# Reshaping a nanobody against a Leptotrichia helix-turn-helix protein

The surface this nanobody covers is a hydrophobic patch of leucine, isoleucine, methionine and phenylalanine, formed by helices and their neighbouring loops and edged with charged residues. It belongs to the target, an HTH cro/C1-type domain-containing protein from Leptotrichia.

Target sequence: MMNLRKLKGKIIEKGYTAGQLAKKIGIGNTSMSYKMNQHKPFNLFEMKKIIELLDLSSEEIMNIFFS

Starting nanobody (VHH, 126 residues): DVQLVESGGGLVQAGGSLRVSCAASGRTFSTLLVGWFRQAPGKEREFVAAIAVIDGTTYYADSVKGRFTISRDSAKNTVYLQMNSLKPEDTAVYYCAATTTVYDDDTGREYNTVYWGQGTQVTVSS

Here is the predicted structure of the unmutated complex.
């Protein structure tokens, strides 16, 4: 299960809005809203882009994507 | 469902090498983000390495960079962790895990989930 609470916290820490991140990972604002509210999953390409764009540490990769 | 089976653990002397394997079955292998984790007795599980199977992009914990290499063999649906220059501190149960998207037949919806292997023991003697 993805830990969306930790993901949201990291987005804010890096100074993004959810909309800014959506644009950078190549999805629309509505799709991002659905994914951040657990109505749609993130796919592997989106996960990769999140890891890279947010510069996630080893602990953050585990806690967000492997919880 | 994805099923993950680790193998290749064992006893090795410090400075030695060992390769552990994670065989995946079930869903399409190319959709997986596969990670290796380890847990020593009395310690929290920690991230070791991960690979995005589709293109081979890799991620490593700082403690293993330069010593461990994660790789994939898509023909065998298997992810490997090559561990070189092993230290007693690397002693742990090594788990593989995969995060992916699954379809729920009952709801007609897709969701993210994580599957875990049973683990394989790696022991590095001094």
């Amino acid at each position: 299960m993805m830990n969306l609470r930790k993901l949201k916290g990291k987005i804010i820490e890096k100074g993004y809005t959810a909309g800014q991140l959506a644009k950078k990972i190549g999805i629309g604002n509505t799709s991002m809203s659905y994914k951040m509210n657990q109505h749609k999953p993130f796919n592997l390409f989106e996960m990769k882009k999140i890891i890279e764009l947010l510069d996630l540490s080893s602990e953050e990769i585990m806690n967000i994507f492997f919880s | 469902d994805v099923q993950l089976v680790e193998s290749g653990g064992g006893l090795v002397q410090a400075g030695g090498s060992l390769r552990v394997s994670c065989a995946a079955s079930g869903r399409t292998f190319s959709t997986l983000l596969v990670g290796w984790f380890r847990q020593a007795p009395g310690k929290e599980r920690e991230f070791v390495a991960a690979i995005a199977v589709i293109d081979g992009t890799t991620y490593y914990a700082d403690s293993v960079k330069g010593r461990f290499t994660i790789s994939r063999d898509s023909a065998k649906n298997t992810v490997y962790l090559q561990m070189n220059s092993l230290k007693p501190e690397d002693t742990a149960v090594y788990y593989c895990a995969a995060t992916t998207t699954v379809y729920d037949d009952d709801t007609g919806r897709e969701y993210n989930t994580v599957y875990w292997g049973q683990g394989t023991q790696v022991t590095v003697s001094s």

All structures and binding changes described here come from computer prediction, with nothing measured at the bench. Residues are numbered sequentially along each chain, without an antibody numbering scheme.

At the start, binder L33, F37, A97, T99 and V114 gather around target F66, while the binder's framework residue F47 lies against target S58, I61 and M62. The CDR2 loop covers the target helix bearing L44, F45, K48 and I51, and CDR3 reaches the target loop at P41 and F42. Each variant makes one or more replacements in the template, meaning the best binder so far.

1. Seemingly, the N112T variant has lower predicted affinity for the target than the template. In CDR3, asparagine rests against target M2 and P41 and hydrogen-bonds to the backbone of target F42. Threonine loses that bond and only grazes the surface, perhaps because its hydroxyl has less reach than the amide. New contacts from binder L32 and L33 evidently do not compensate, and N112 stays.

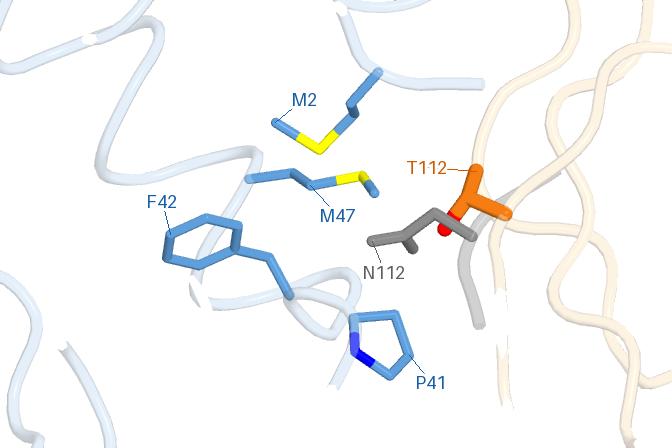
N112T beside target M2, P41, F42 and M47, with the old side chain in gray, the new one in orange and target residues in blue. Here and below, any dashes link polar atoms that lie close in one sampled model; some don't hold up in repeat predictions, and the text doesn't count them.

2. For A52Y+N112M, the predicted consequence is much worse binding. In the template, A52 of CDR2 sits against target L44 and K48, where a tyrosine ring may not fit, and methionine at binder position 112 has no amide to offer the target backbone. The variant cannot be placed reliably on the target, so these explanations remain guesses. Both replacements are dropped.

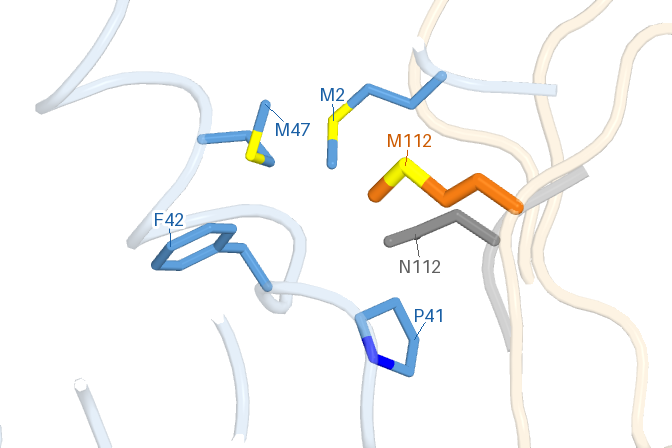
N112M, shown with target M2, P41, F42 and M47.

3. When L32I+L33F is introduced into the template, predicted binding is essentially unchanged. Both CDR1 residues now reach target M47: I32 also settles against target L44, which leucine only brushed, and F33 keeps the contacts with target L44 and F66. Elsewhere the binder gains some packing, but its D55 and Y59 draw away from target K48 and I61, respectively. Gains and losses may cancel, and the template stands.

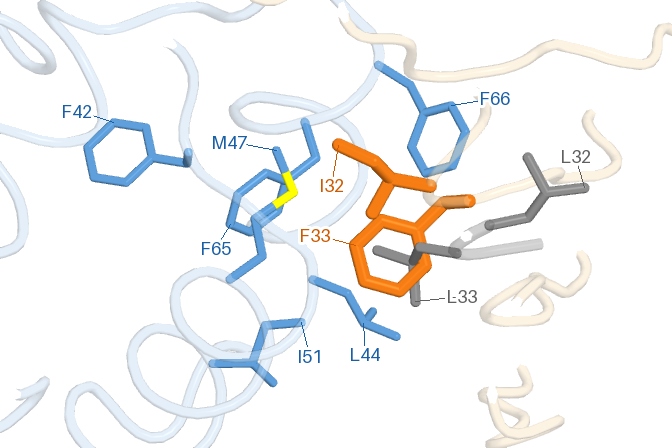
L32I+L33F among target residues including L44, M47 and F66.

4. The short version for G35R+T57G: binding is predicted to be far worse. Binder G35, in CDR1, lies at the edge of target F66, so arginine would plausibly push a long, charged chain into a hydrophobic spot. Glycine at CDR2 position 57 also removes a side chain that leans on target K48. No dependable bound structure emerges to show which matters more, and neither is kept.

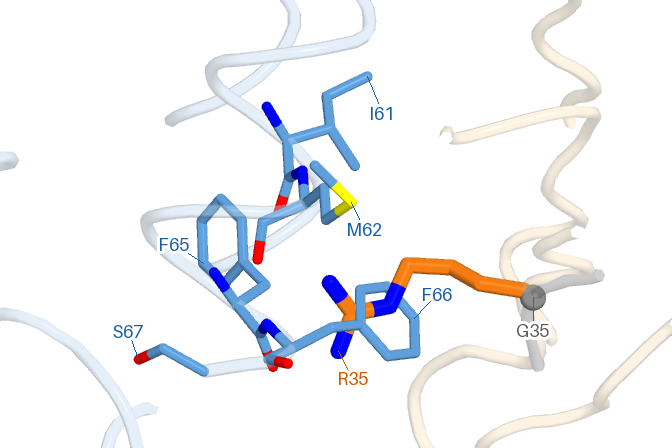
G35R, with the variant laid onto the earlier design's pose, near target I61, M62, F65 and F66.

5. With S30T+A97V, the computed affinity of the binder for the target falls. In CDR1, S30 skims target L44, whereas threonine has no lasting contact. In CDR3, valine meets target F66 just as alanine does. Its branched side chain might crowd the ring, but the contacts do not really explain the decline. The pair is discarded.

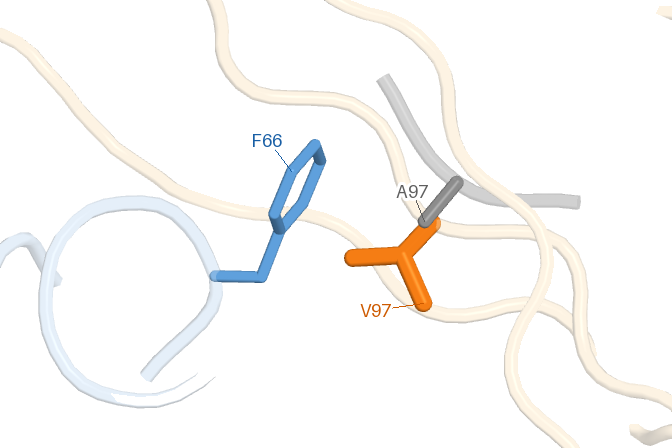
A97V next to target F66.

6. With G35H+Y59I, this binder is predicted to grip the target better. Histidine lies against target F66, which glycine hardly reaches. In CDR2, Y59 touches target I51 and I61, whereas isoleucine nestles among target L44, M47, K48 and I51. The binder shifts, bringing its R45 onto target M62, F47 onto target F66 and A50 onto target L44, while its F37, I54 and D55 give up some packing. A ring beside phenylalanine and an aliphatic chain on a largely hydrophobic helix both seem good matches, though their effects cannot be separated. This variant becomes the template.

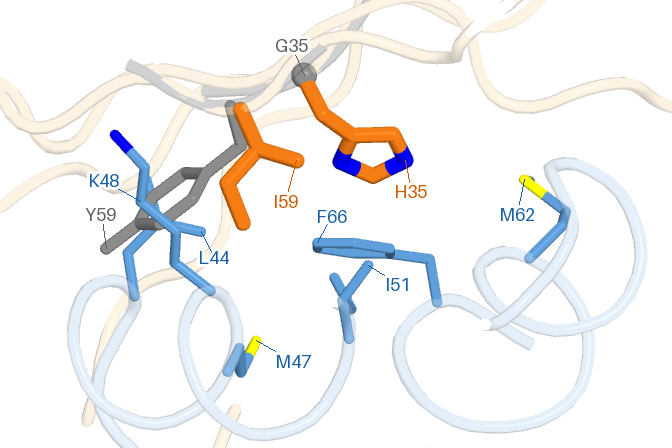
G35H+Y59I, with the old binder laid onto the new pose, beside target L44, M47, K48, I51 and F66.

7. The R109H variant's modelled affinity appears higher than the template's. This CDR3 arginine lies against target H39 and hydrogen-bonds to the backbone of target N37 and Q38. Histidine keeps only the contact with target H39. Since hydrogen bonds disappear and nothing new forms, the contacts leave the gain unexplained. H109 is carried forward.

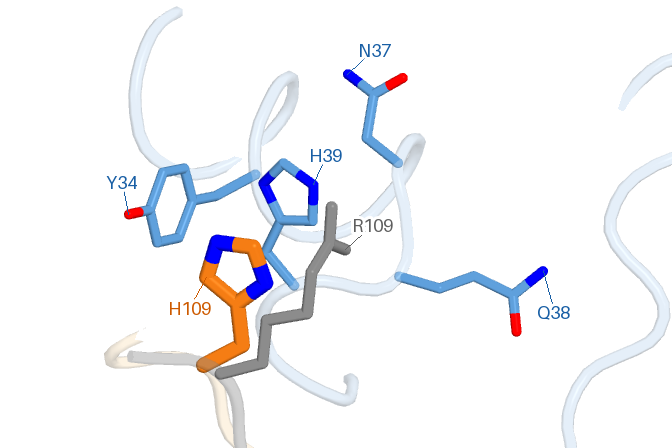
R109H alongside target Y34, N37, Q38 and H39.

8. Next is L32N+V114A, and the computed result is improved binding. Binder position 32 has no stable contact before or after, and alanine in CDR3 gives up valine's faint touch on target M1. The gains appear in the framework, where binder E44 meets target E59 and binder F47 forms a backbone-to-backbone hydrogen bond with target S58. The benefit may therefore be indirect, through how the nanobody seats itself. Both replacements join the template.

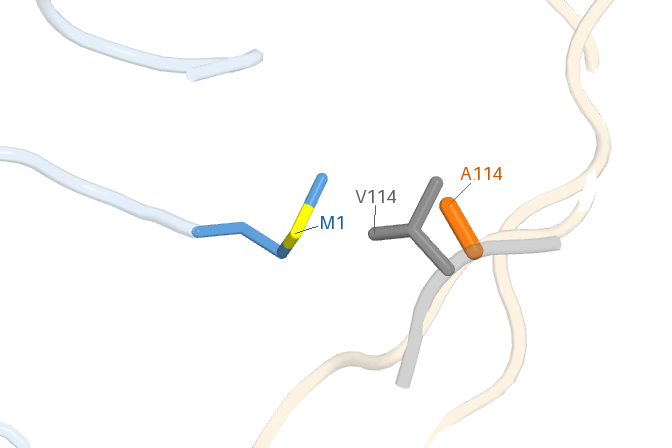
V114A, shown with target M1.

9. When L33F+I51M+I54S+T58F goes into the template, modelled binding improves. Binder F33 adds target M47 to leucine's partners, target L44 and F66, suggesting that the larger ring fills this hydrophobic patch more fully. The CDR2 replacements leave their own contacts as they were: M51 grazes target L44, S54 has no regular partner, and F58 retains a hydrogen bond from its backbone to target K48. Nearby, binder T57 gains target K48 while binder I59 loses target M47. No single replacement can take the credit here, and all four are kept.

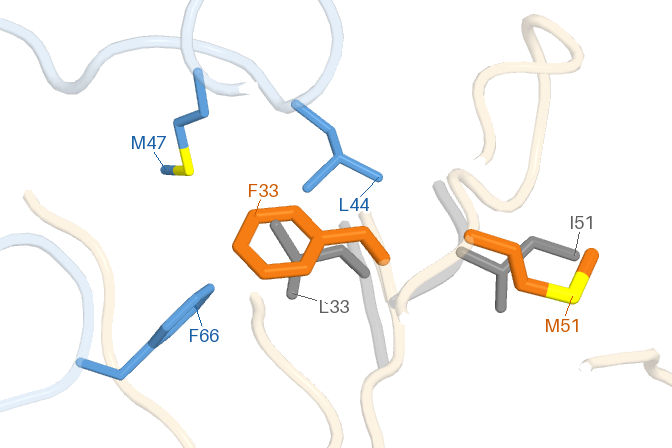
L33F+I51M near target L44, M47 and F66.

10. In brief, Y111F+N112K is expected to bind worse. Without the tyrosine hydroxyl, binder position 111 no longer holds its contact with target M1. Lysine at binder position 112 still touches target P41, as asparagine does, but brings extra length and a positive charge that this spot may not welcome. Either CDR3 replacement could be responsible, and the template is unchanged.

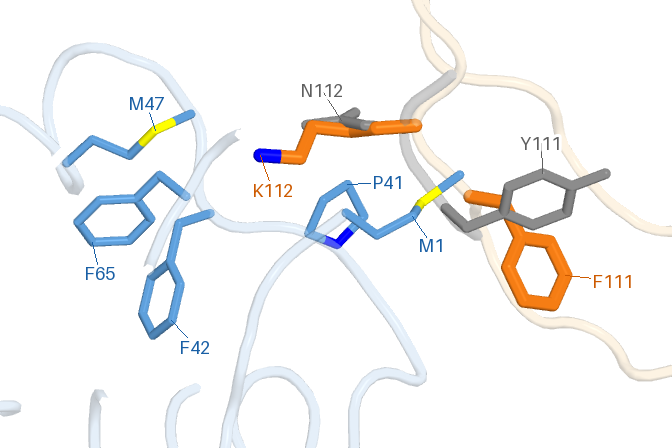
Y111F+N112K beside target M1, P41 and F42.

11. With F33D+E110D, the binder's predicted affinity falls sharply. Aspartate at binder position 33 keeps target L44 but loses target M47 and F66, and binder F47 slips off target M62. In CDR3, D110 preserves both the backbone hydrogen bond with target H39 and the contact with target K40. Suspicion thus rests mainly on F33D, since burying a carboxylate among hydrophobic side chains is usually costly, although it is not tested alone. Neither is retained.

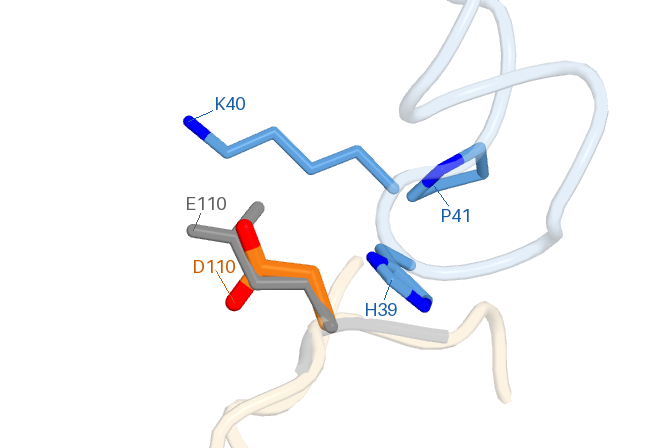
E110D next to target H39, K40 and P41.

12. With H35G+F58T, which restores two starting residues, the binder's modelled grip is far weaker. Glycine abandons the contact with target F66, and T58 lacks the backbone hydrogen bond to target K48. Binder F47 also loses its backbone pairing with target S58 and its contact with target M62. Because threonine supports the bond to target K48 in an earlier template, the missing histidine ring may be what unsettles the interface, but the pair cannot establish that. H35 and F58 remain.

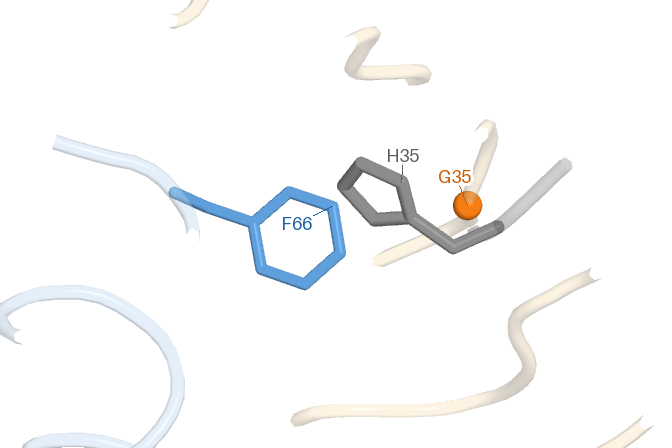
H35G, shown with target F66.

13. Compared with the template, F33L+H109R seems to have lower affinity in the prediction. Leucine still touches target L44 and F66 but no longer reaches target M47. Arginine recovers its hydrogen bonds to the backbone of target N37 and Q38, while binder T101 parts from target P41. The restored bonds apparently do not make up for the lost packing, and the variant is set aside.

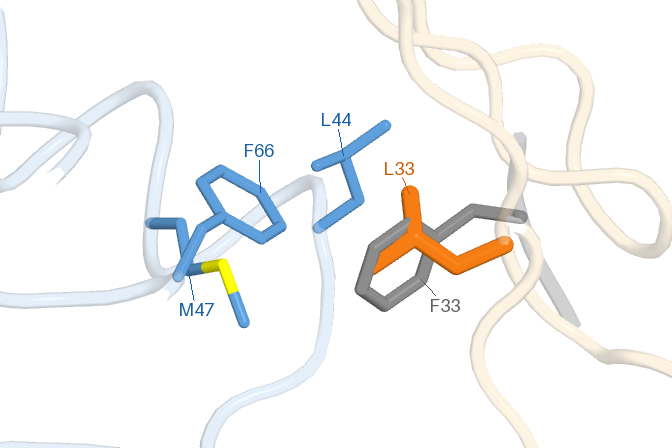
F33L among target L44, M47 and F66.

14. The computed consequence of H35E+E110G is that binding worsens. Glutamate at binder position 35 still touches target F66, but a negative charge is probably a poorer neighbour for that ring than histidine. Glycine at binder position 110 keeps the backbone bond with target H39, which needs no side chain, yet loses the contact with target K40. Binder F47 again leaves target M62. Both replacements may contribute, and neither is adopted.

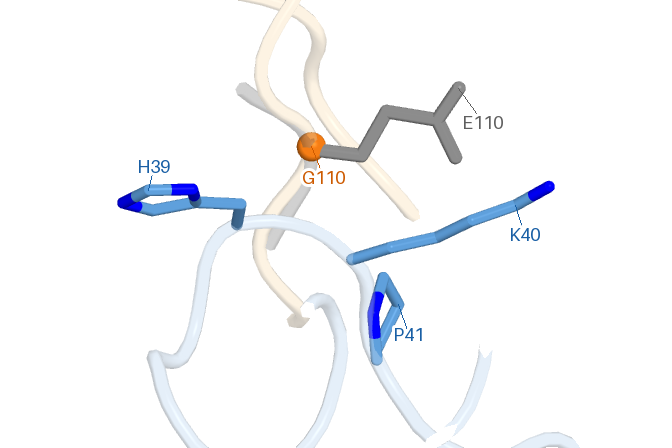
E110G beside target H39, K40 and P41.

15. When F33Y+T57E+F58Y+Y111D is introduced, predicted binding is greatly weakened. Binder Y33 keeps all of phenylalanine's partners, though it carries a hydroxyl into hydrophobic surroundings. In CDR2, E57 loses threonine's contact with target K48 and forms no salt bridge despite the opposite charges, while Y58 loses the backbone bond to that same lysine. Binder D111 lets go of target M1. The damage may be cumulative, and the template stays as it is.

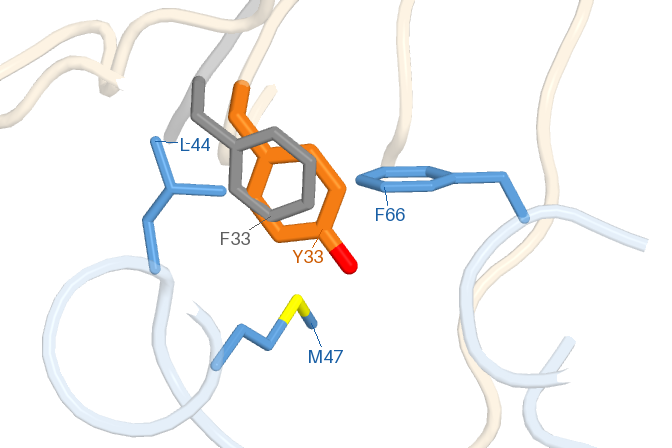
F33Y with target L44, M47 and F66.

16. The short answer for A50Y+Y111R: much poorer binding is expected. Binder A50, in CDR2, sits directly against target L44, where there is probably little room for tyrosine. Arginine at binder position 111 puts a flexible, charged chain in place of the ring that touches target M1. The prediction settles on no trustworthy complex, so the cause is uncertain. Both are rejected.

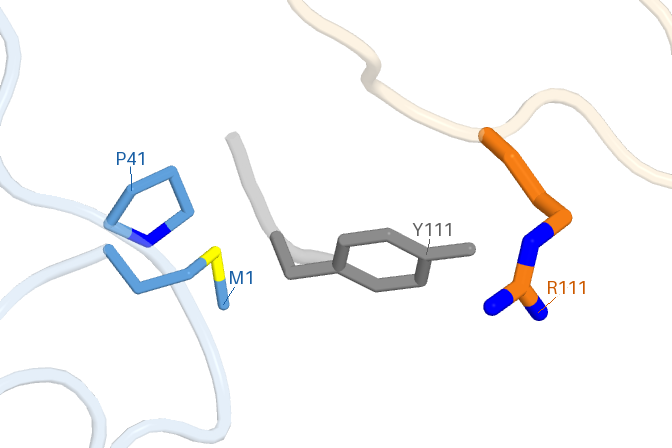
Y111R, with the variant superimposed on the earlier design's pose, near target M1 and P41.

17. With H109R, computed affinity stays about where it was. Arginine keeps the contact with target H39 and adds a hydrogen bond to the backbone of target Q38. Histidine's advantage in variant 7 therefore seems to depend on the surrounding sequence. The result also clarifies variant 13: since this replacement alone makes little difference, F33L probably causes the loss there. The template keeps H109.

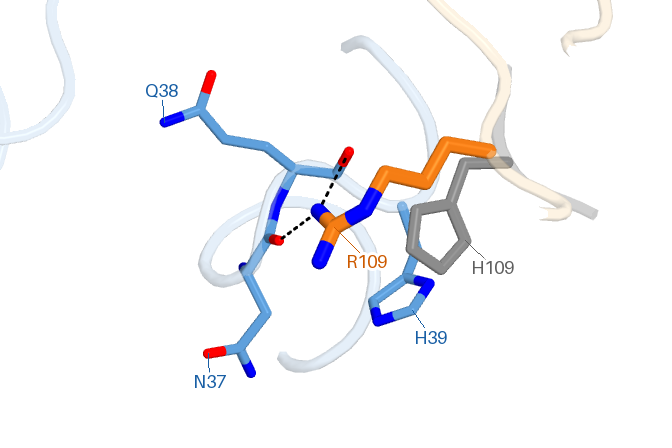
H109R alongside target N37, Q38 and H39.

18. With A50Y+T57L, this binder is predicted to hold the target far less well. In the template, A50 touches target L44, and T57 lies across target L44, F45 and K48. As in variant 16, no reliable bound arrangement is found. The shared A50Y points to crowding near target L44, although it is never tried alone and leucine may add its own cost. Neither is carried forward.

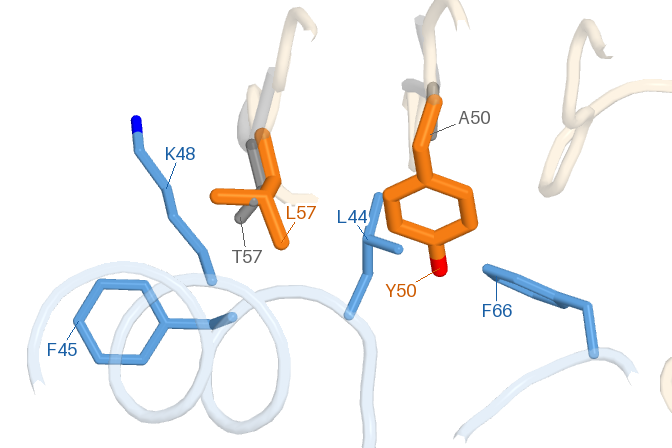
A50Y+T57L, with the variant laid onto the earlier design's pose, beside target L44, F45, K48 and F66.

The best design overall is variant 9, which carries L32N+L33F+G35H+I51M+I54S+T58F+Y59I+R109H+V114A relative to the start. Its predicted binding is far better than the starting nanobody's, and its interface is modelled with confidence.

Final sequence: DVQLVESGGGLVQAGGSLRVSCAASGRTFSTNFVHWFRQAPGKEREFVAAMAVSDGTFIYADSVKGRFTISRDSAKNTVYLQMNSLKPEDTAVYYCAATTTVYDDDTGHEYNTAYWGQGTQVTVSS

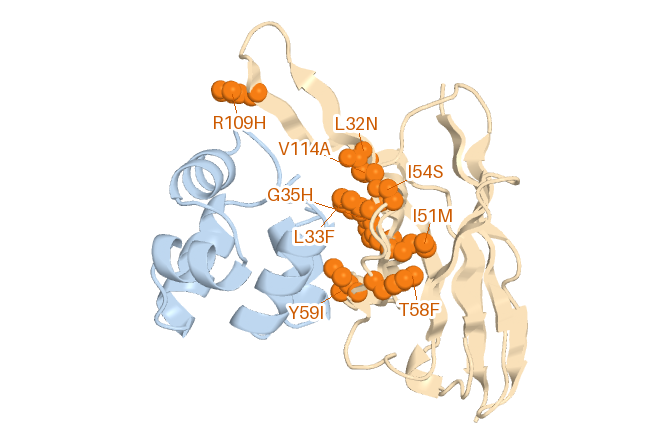
The whole final complex, with the target in pale blue, the binder in pale orange and side chains that differ from the start as orange spheres.

Against this target, the predictions favor close, uncharged packing over its L44, M47 and F66. Phenylalanine at binder position 33 spans all three, although its advantage over leucine shows only in the later template. Histidine at binder position 35 covers target F66, and isoleucine at 59 fits the helix around target L44 and I51; these two are supported as a pair. The framework takes part as well, with binder F37, R45 and F47 surrounding target M62 and F47 hydrogen-bonding to target S58.

Around that core, the favored binder keeps small alanines at 50 and 52, threonine at 57, and a backbone hydrogen bond from 58 to target K48. Its CDR3 retains E110 against target H39 and K40, Y111 against target M1, and N112 against target P41, while its position 109 accepts histidine or arginine in the final setting. The predictions disfavor threonine at binder position 112 in the starting design. On the less certain evidence of combined replacements, they also argue against charge at binder positions 33 or 35, a return to glycine at 35, bulky rings at 50 or 52, and loss of the tyrosine at 111.